Interviewer: The target is a PilZ domain-containing protein from Geobacteraceae, with this sequence: MFNWFRRKEEPPVNFPDNGAAFAHACTMGYRLLLNALIPALVIGTGRRGGEGERCFRLRLAGPDGMEIWGCTMADAPGYPEVGDLVAFRIVRIATELPKEAQLIGYIACKLSPVLNGSKGWRIAASFTPAHLKPELHL

The starting minibinder is: MSKEYKMFEKIKKAYKELKEKRGNDPAYAEDMAMVKENFDAVKELVEKGGENALYLIAKSLYLKIEDLL

Folding the sequences together gives this model.
């Protein structure tokens, strides 16, 4: 009987909102590494030069509490808004830039406030209307 | 000696231990690939000029290796 508990996958944890989910993500030990996908909270939006491509200010769910600016959205059917939980992919380190701009990357997708196992966040449905979409885990 | 160079020395020692312990374990293959990619990147940054290496990613790499040991 003891072993059947250990083979059972934990049920999803539903957080009341993205802020609560982000707070939990900050305790999960994410490391800021090249090609890692890091949960992040959108804390600002804007456009390059005031009229250009949309870009975002993110707070990363890493142990250092890092904020970054200027990242864009990958080819995805929607734009994040302030308060959204997203997956940020680190692509390059630009040591010549100011500290907040040194982690070059992009928002890969939006996340829902649902954790499925350790470090497995459910990918949010796009803004495109759909019935129930299959969720993907990070 | 820069703090980036000192951190890289710790990373080299820890990475050697990680490879010995987990290098042939298929359960760690994805993690080991990510560690290798970041090790190569940090090594290159430190070798080009230790004062210009990004300490943040080096610290993250060290902590990731310790998580895996």
């Amino acid at each position: 009987m003891f072993n059947w508990f250990r083979r059972k996958e934990e049920p999803p944890v539903n957080f009341p909102d993205n802020g609560a989910a982000f707070a939990h993500a900050c305790t999960m030990g994410y490391r800021l590494l090249l090609n890692a996908l890091i949960p992040a909270l959108v804390i600002g939006t804007g456009r390059r030069g005031g009229e250009g491509e949309r870009c975002f200010r993110l707070r990363l769910a890493g142990p250092d509490g890092m904020e970054i600016w200027g990242c864009t959205m990958a080819d995805a059917p929607g734009y994040p808004e302030v308060g959204d939980l997203v997956a940020f992919r680190i692509v390059r380190i630009a040591t010549e830039l100011p500290k907040e701009a040194q982690l070059i990357g992009y928002i890969a997708c939006k996340l829902s406030p649902v954790l499925n196992g350790s470090k497995g966040w459910r990918i949010a449905a796009s803004f495109t209307p759909a019935h129930l979409k299959p969720e993907l885990h990070l | 000696m820069s703090k980036e160079y000192k951190m890289f020395e710790k990373i080299k020692k820890a990475y050697k231990e990680l490879k010995e312990k987990r290098g042939n374990d298929p359960a760690y293959a994805e993690d080991m690939a990510m560690v290798k990619e970041n090790f190569d990147a940090v090594k290159e940054l430190v070798e080009k000029g230790g004062e210009n290496a990004l300490y943040l990613i080096a610290k993250s790499l060290y902590l990731k290796i310790e998580d895996l040991l």

Designer: Every structure here is modelled, so each effect on binding is a prediction rather than a measurement.

Interviewer: How would you categorise the binder mutation Leu61Tyr: affinity-enhancing, affinity-reducing or neutral?

Designer: Strongly affinity-reducing, by prediction. Leu61, on helix 3, only grazes target Leu33, and with tyrosine the binder cannot be placed reliably. The larger, more polar ring may not fit here. The starting design remains the current lead.

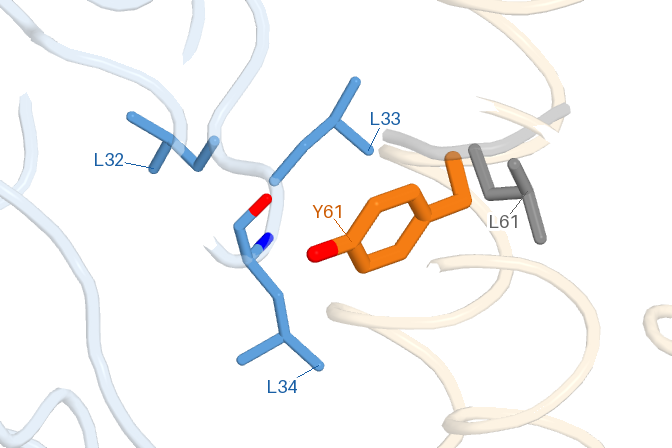
Leu61Tyr is overlaid on the earlier pose, with the old side chain gray, the new one orange, and target Leu32, Leu33 and Leu34 blue. In every panel, a dashed line is a polar contact in that particular model; a bond that most other predictions lack is treated as absent in the text.

Interviewer: Is Met34Tyr with Leu56Asn and Asp67Glu a gain-of-affinity combination?

Designer: Yes, predicted affinity improves greatly. On helix 2, Met34 lies against target Leu33, Asn35 and Ala36, whereas Tyr34 meets target Leu33 and Leu34 and hydrogen-bonds to the latter's backbone. On helix 3, Asn56 keeps target Met66 but gives up Leu32 and Asp64, while Glu67 preserves the salt bridge to target Arg31.

Binder Ala41 and Glu44 also reach target Ile93 and Thr95, though binder Glu37 loses its hydrogen bond to target Asn35. Tyrosine plausibly suits a greasy loop with exposed backbone, but no single mutation can take the credit. This candidate becomes the current lead.

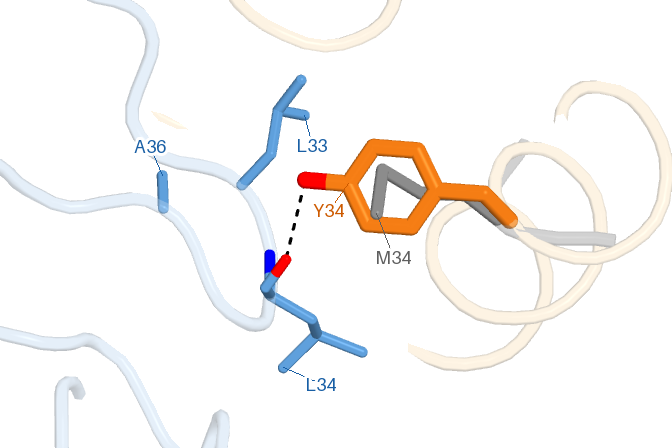
Met34Tyr appears near target Leu33, Leu34 and Ala36, with the old binder overlaid on the new pose.

Interviewer: Would Tyr34Glu with Asn38Asp be a gain or a loss for binding?

Designer: A large predicted loss. Tyr34 and Asn38 both rest against target Leu33 and Leu34 and hydrogen-bond to the Leu34 backbone. The acidic pair yields no dependable binding arrangement, perhaps because carboxylates are costly to bury beside leucines and cannot donate hydrogen bonds.

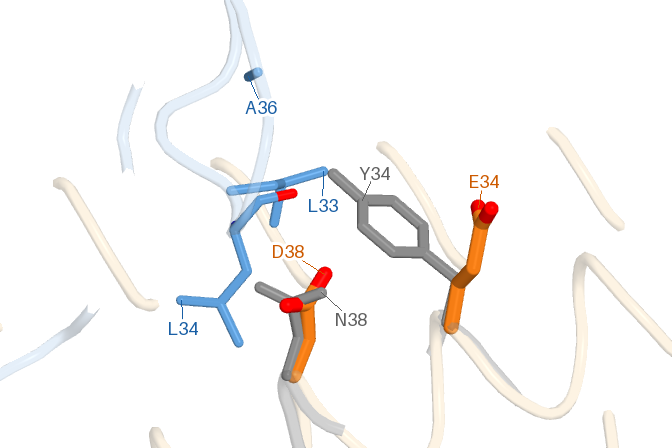
Tyr34Glu and Asn38Asp are overlaid on the earlier pose beside target Leu33, Leu34 and Ala36.

Interviewer: Hypothetically, would Leu54Ser with Lys64Phe make binding worse or better?

Designer: Better, the predictions say. Loop residue Leu54 has no consistent target contact, while serine brushes target Lys99 and Gln102. Phe64, on helix 3, keeps lysine's contact with target Leu33, which binder Leu61 now joins as Ser60 leaves. Both mutations seem to match their surroundings, one polar and one hydrophobic, though their effects are not separated. Both enter the current lead.

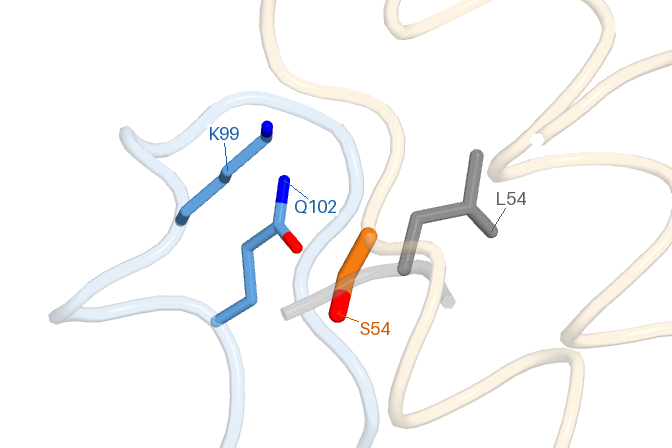
Leu54Ser is shown with target Lys99 and Gln102.

Interviewer: Is a candidate with Glu37Lys, Asn52Lys and Leu63Asp expected to keep, gain or lose binding?

Designer: Likely to keep it. Lys37, on helix 2, loosens the contact with target Leu34. Loop residue 52 still bonds through its backbone to target Gln102, and residue 63, on helix 3, still leans on target Arg31. Those contacts apparently tolerate different side chains. The current lead stays.

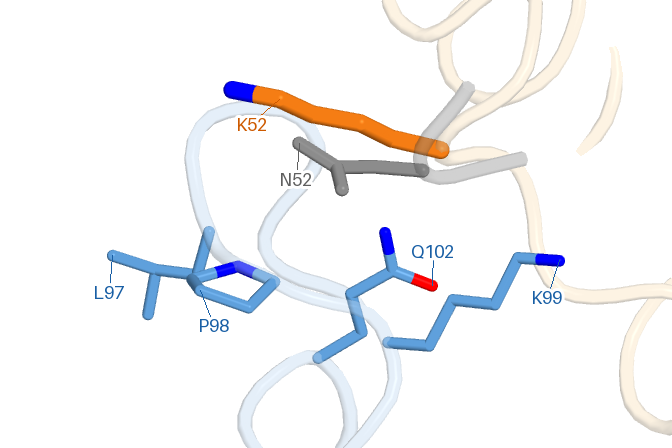
Asn52Lys is shown with target Leu97, Pro98, Lys99 and Gln102.

Interviewer: How would you categorise Asn52Gly?

Designer: Strongly affinity-reducing in the model. The backbone bond to target Gln102 disappears, leaving a faint touch on target Lys99, which loses its salt bridge with binder Glu4. New contacts elsewhere, including a hydrogen bond from binder Glu44 to target Thr95, do not compensate. Since lysine retains the backbone bond, glycine may make the loop too flexible.

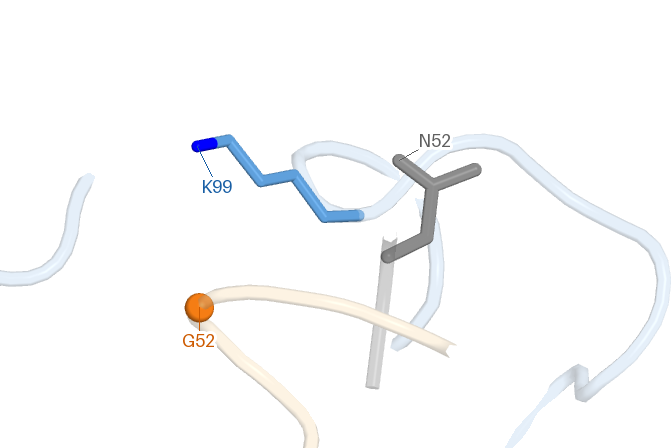
Asn52Gly appears near target Lys99, with the old binder overlaid on the new pose.

Interviewer: Is Ala58Leu a gain-of-affinity mutation?

Designer: Yes, computed affinity improves. Neither residue at this helix 3 position holds a target contact, but binder Leu45 now meets target Gln102, and binder Lys48 meets target Thr95 and Glu96. Leucine may fill space within the binder and adjust how helix 2 sits. It joins the current lead.

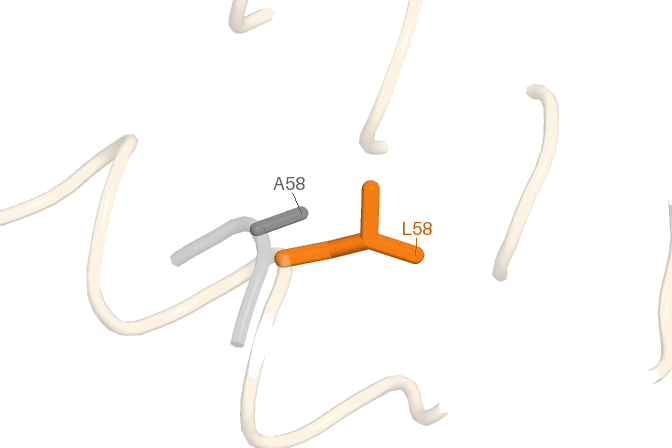
Ala58Leu is shown with no target residue near enough to draw.

Interviewer: Would Gly49Asn with Ala53Val be a gain or a loss?

Designer: Neither one, as modelled. Asn49, on helix 2, adds a hydrogen bond to the backbone of target Thr95, and loop residue 53 still skims target Lys99 and Gln102. However, binder Glu4, Lys48 and Asn52 lose their respective links to target Lys99, Glu96 and Leu97. Gains and losses may cancel, and neither mutation is kept.

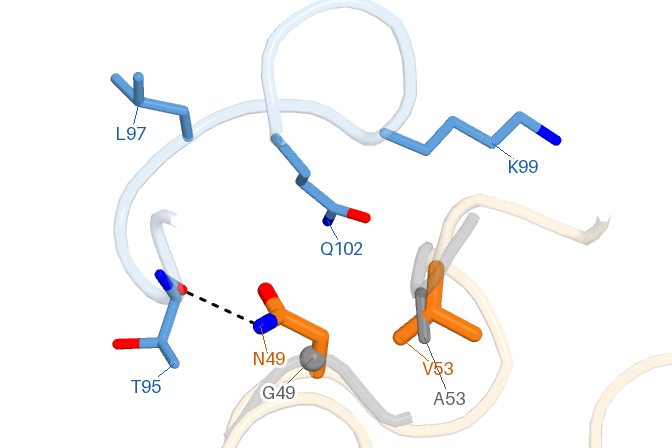
Gly49Asn and Ala53Val are shown with target Thr95, Leu97, Lys99 and Gln102.

Interviewer: Would Ala53Val alone make binding worse or better?

Designer: Much worse, by prediction. Its own light contacts persist and binder Glu51 gains a backbone bond to target Lys99, but binder Ala41, Lys48 and Ile57 part from target Ile93, Glu96 and Gln102, respectively. Branched valine may distort the loop, and the comparison suggests that Gly49Asn offsets the damage in the previous candidate.

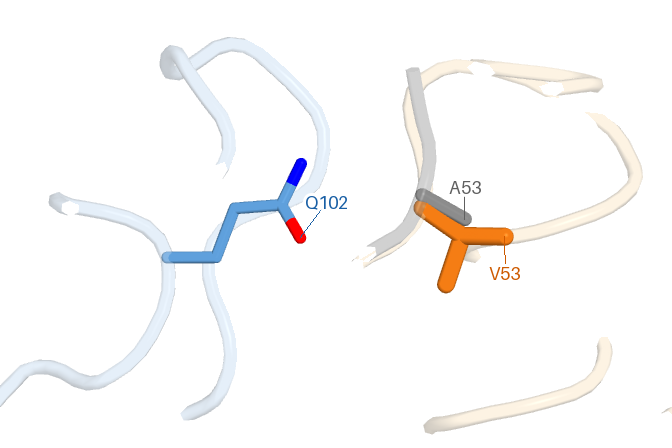
Ala53Val is shown beside target Gln102.

Interviewer: Should Ala29Arg with Ala53Val keep, gain or lose binding?

Designer: It is likely to lose a great deal. Position 29, on helix 2, engages the target with neither side chain. Valine's light contacts match alanine's, but binder Lys48 leaves target Thr95 and Glu96, and binder Ile57 leaves target Gln102. Arginine appears to offer no rescue.

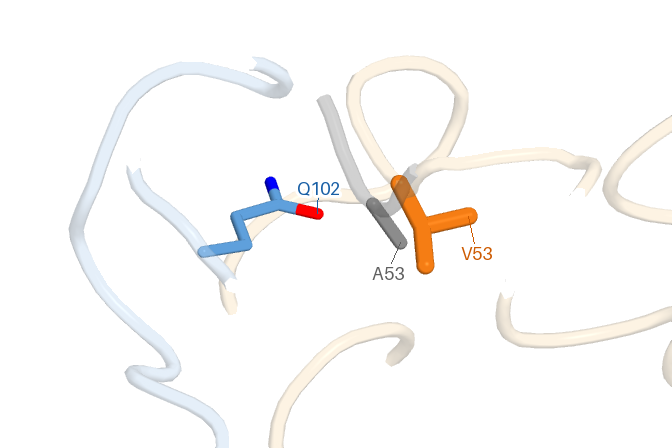
Ala53Val, from this pair, is shown with target Gln102.

Interviewer: Which category fits Lys16Glu?

Designer: Affinity-neutral, as computed. This helix 1 position has no lasting target contact before or after, which probably explains why reversing its charge matters so little. The current lead is unchanged.

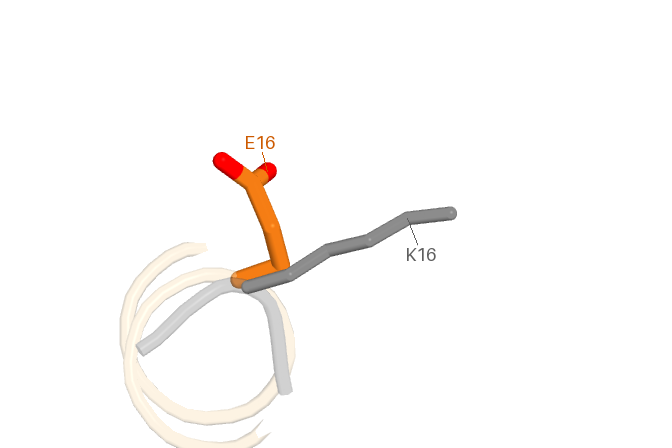
Lys16Glu is shown with no target residue within drawing range.

Interviewer: Is Ala53His a gain-of-affinity mutation?

Designer: No, it reduces predicted affinity. Histidine grazes target Gln102 but no longer Lys99, and binder Glu4, Lys48 and Asn52 lose their links to target Lys99, Glu96 and Leu97. As with valine, extra bulk here seems to disturb other contacts.

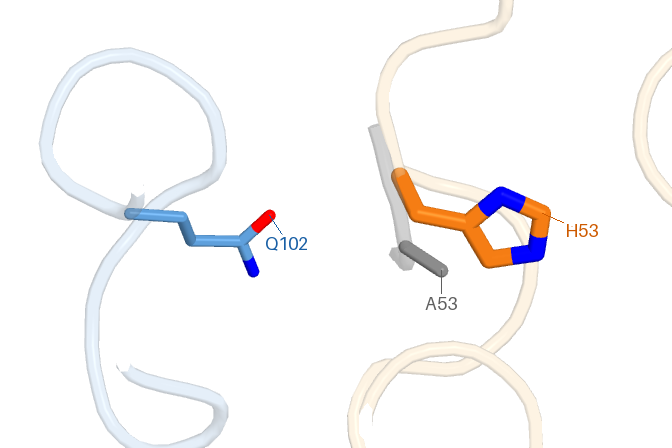
Ala53His is shown beside target Gln102.

Interviewer: Would Ala53Val, Leu61Phe and Leu69Arg together be a gain or a loss?

Designer: A predicted loss. Phe61 keeps leucine's contact with target Leu33, Val53 stays peripheral, and terminal residue 69 remains unengaged. Binder Glu51 and Phe64 gain target Lys99 and Arg31, but helix 2 loses contacts with target Ile93, Glu96 and Gln102. That resembles valine's effect alone, although the setback is smaller.

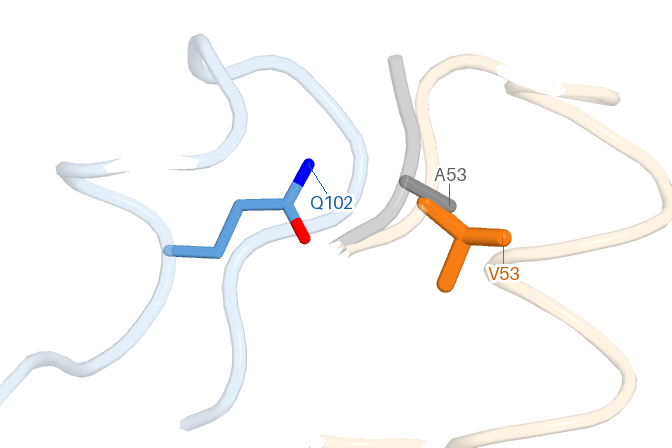
Ala53Val, from this trio, is shown with target Gln102.

Interviewer: Would Glu51Gly, Ala53Val and Leu63Lys make binding worse or better?

Designer: Far worse, in the model. In the loop, Gly51 turns a glancing contact with target Lys99 into a backbone hydrogen bond, and Lys63 still rests on target Arg31. Yet binder Lys48 leaves target Thr95 and Glu96, and binder Asn52 releases target Leu97. Valine is the likeliest cause, though its own contacts are unchanged.

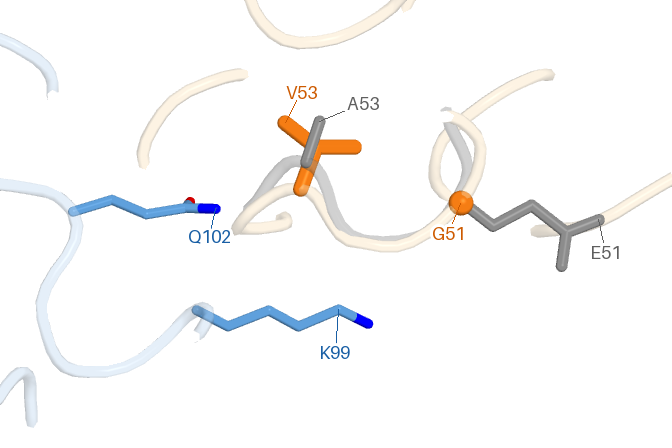
Ala53Val and Glu51Gly are shown with target Lys99 and Gln102.

Interviewer: Is Lys36Glu with Ala53Val and Leu63Lys expected to keep, gain or lose binding?

Designer: Likely to lose it by a wide margin. Position 36, on helix 2, stays off the interface, and positions 53 and 63 keep their partners. Binder Ala41, Lys48 and Asn52 lose target Ile93, Glu96 and Leu97, again consistent with valine unsettling this region.

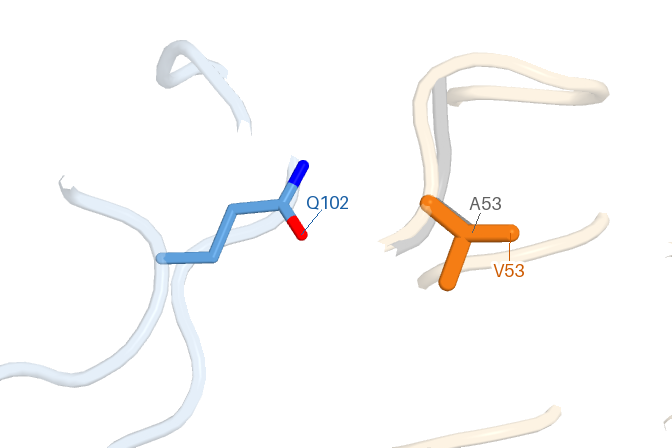
Ala53Val is drawn next to target Gln102.

Interviewer: How would you categorise Asn52Asp with Ser54Asp and Ser60Glu?

Designer: Affinity-neutral, by prediction. Both loop aspartates retain backbone bonds to target Gln102. Asp52 loses the bond to target Leu97, while Asp54 gains contact with positively charged target Lys99. On helix 3, Glu60 preserves serine's contacts with target Arg31 and Leu32 but brings its negative charge near target Asp64. With contacts also traded elsewhere, the effects may balance. The current lead stays.

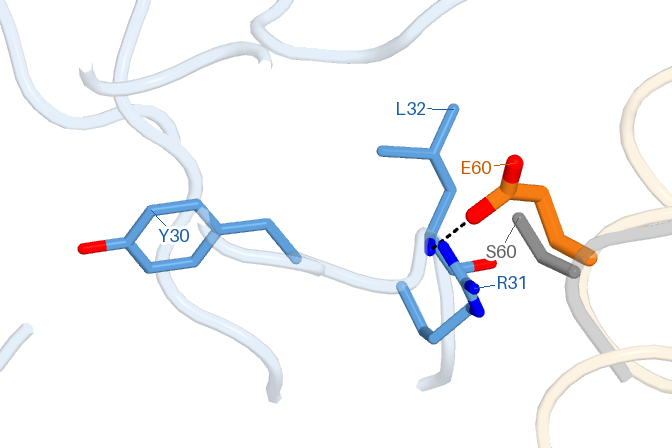
Ser60Glu is shown with target Tyr30, Arg31 and Leu32.

Interviewer: Do Glu20Lys, Pro26Glu and Leu63Lys give a gain of affinity?

Designer: No, modelled affinity is about unchanged. Positions 20 and 26, on helices 1 and 2, remain outside the interface. Lys63 lies against target Arg31 as leucine and aspartate do, suggesting that charge matters little there. None is carried forward.

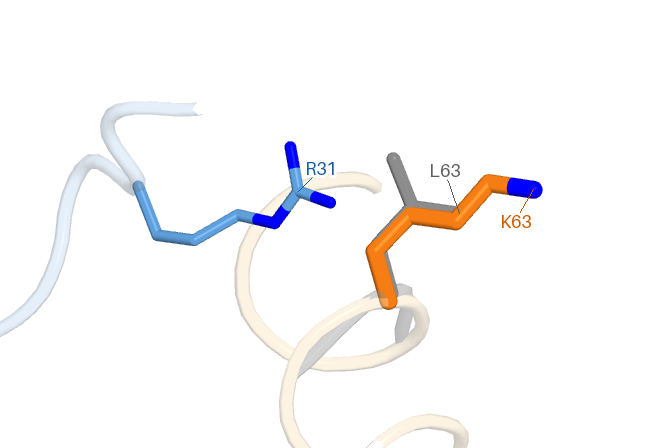
Leu63Lys is shown beside target Arg31.

Interviewer: Would Tyr15Phe be a gain or a loss?

Designer: Neither one, the predictions say. Neither ring engages the target from this helix 1 position, so the hydroxyl appears dispensable for binding. The current lead keeps tyrosine.

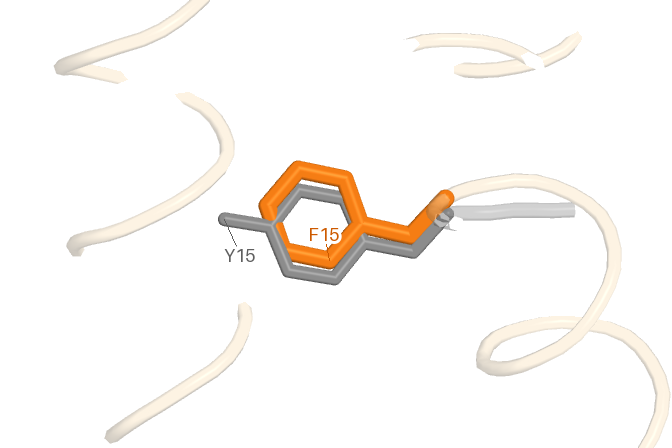
Tyr15Phe is shown with no target residue close enough to include.

Interviewer: Which design comes out best overall?

Designer: The one carrying Met34Tyr, Leu54Ser, Leu56Asn, Ala58Leu, Lys64Phe and Asp67Glu. It is predicted to bind far better than the start, with a confidently modelled interface. Its sequence is: MSKEYKMFEKIKKAYKELKEKRGNDPAYAEDMAYVKENFDAVKELVEKGGENASYNILKSLYLFIEELL

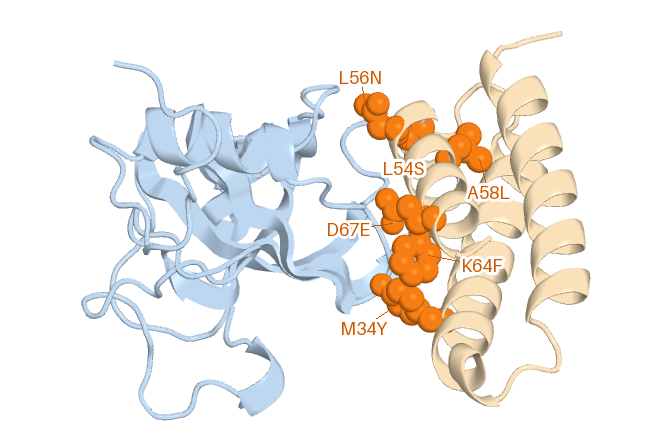
The whole final complex has the target in pale blue and the binder in pale orange, with side chains that differ from the start as orange spheres.

Interviewer: What does this target want from a binder?

Designer: The predictions favor hydrophobic cover and backbone hydrogen bonds for the target loop from Leu32 to Leu34. Binder Tyr34, Asn38 and Ser60 supply the bonds, while Leu61 and Phe64 add greasy surface against target Leu33. Nearby, binder Ile57 gathers target Met66, Ile93 and Leu103, and binder Ala41, Glu44, Leu45 and Lys48 line the target stretch from Ile93 to Glu96. Binder Glu4, Lys59 and Glu67 provide opposite charges for target Lys99, Asp64 and Arg31, respectively.

They also favor leucine at binder position 58, apparently as indirect support, and a binder loop whose backbone reaches target Gln102, with polar residues at 52 and 54 and a small alanine between them. They disfavor glycine at 52, valine or histidine at 53, tyrosine at 61, and paired acids at 34 and 38. A side chain that hardly meets the target can still shift predicted binding sharply, so judge each mutation by what happens across the whole interface.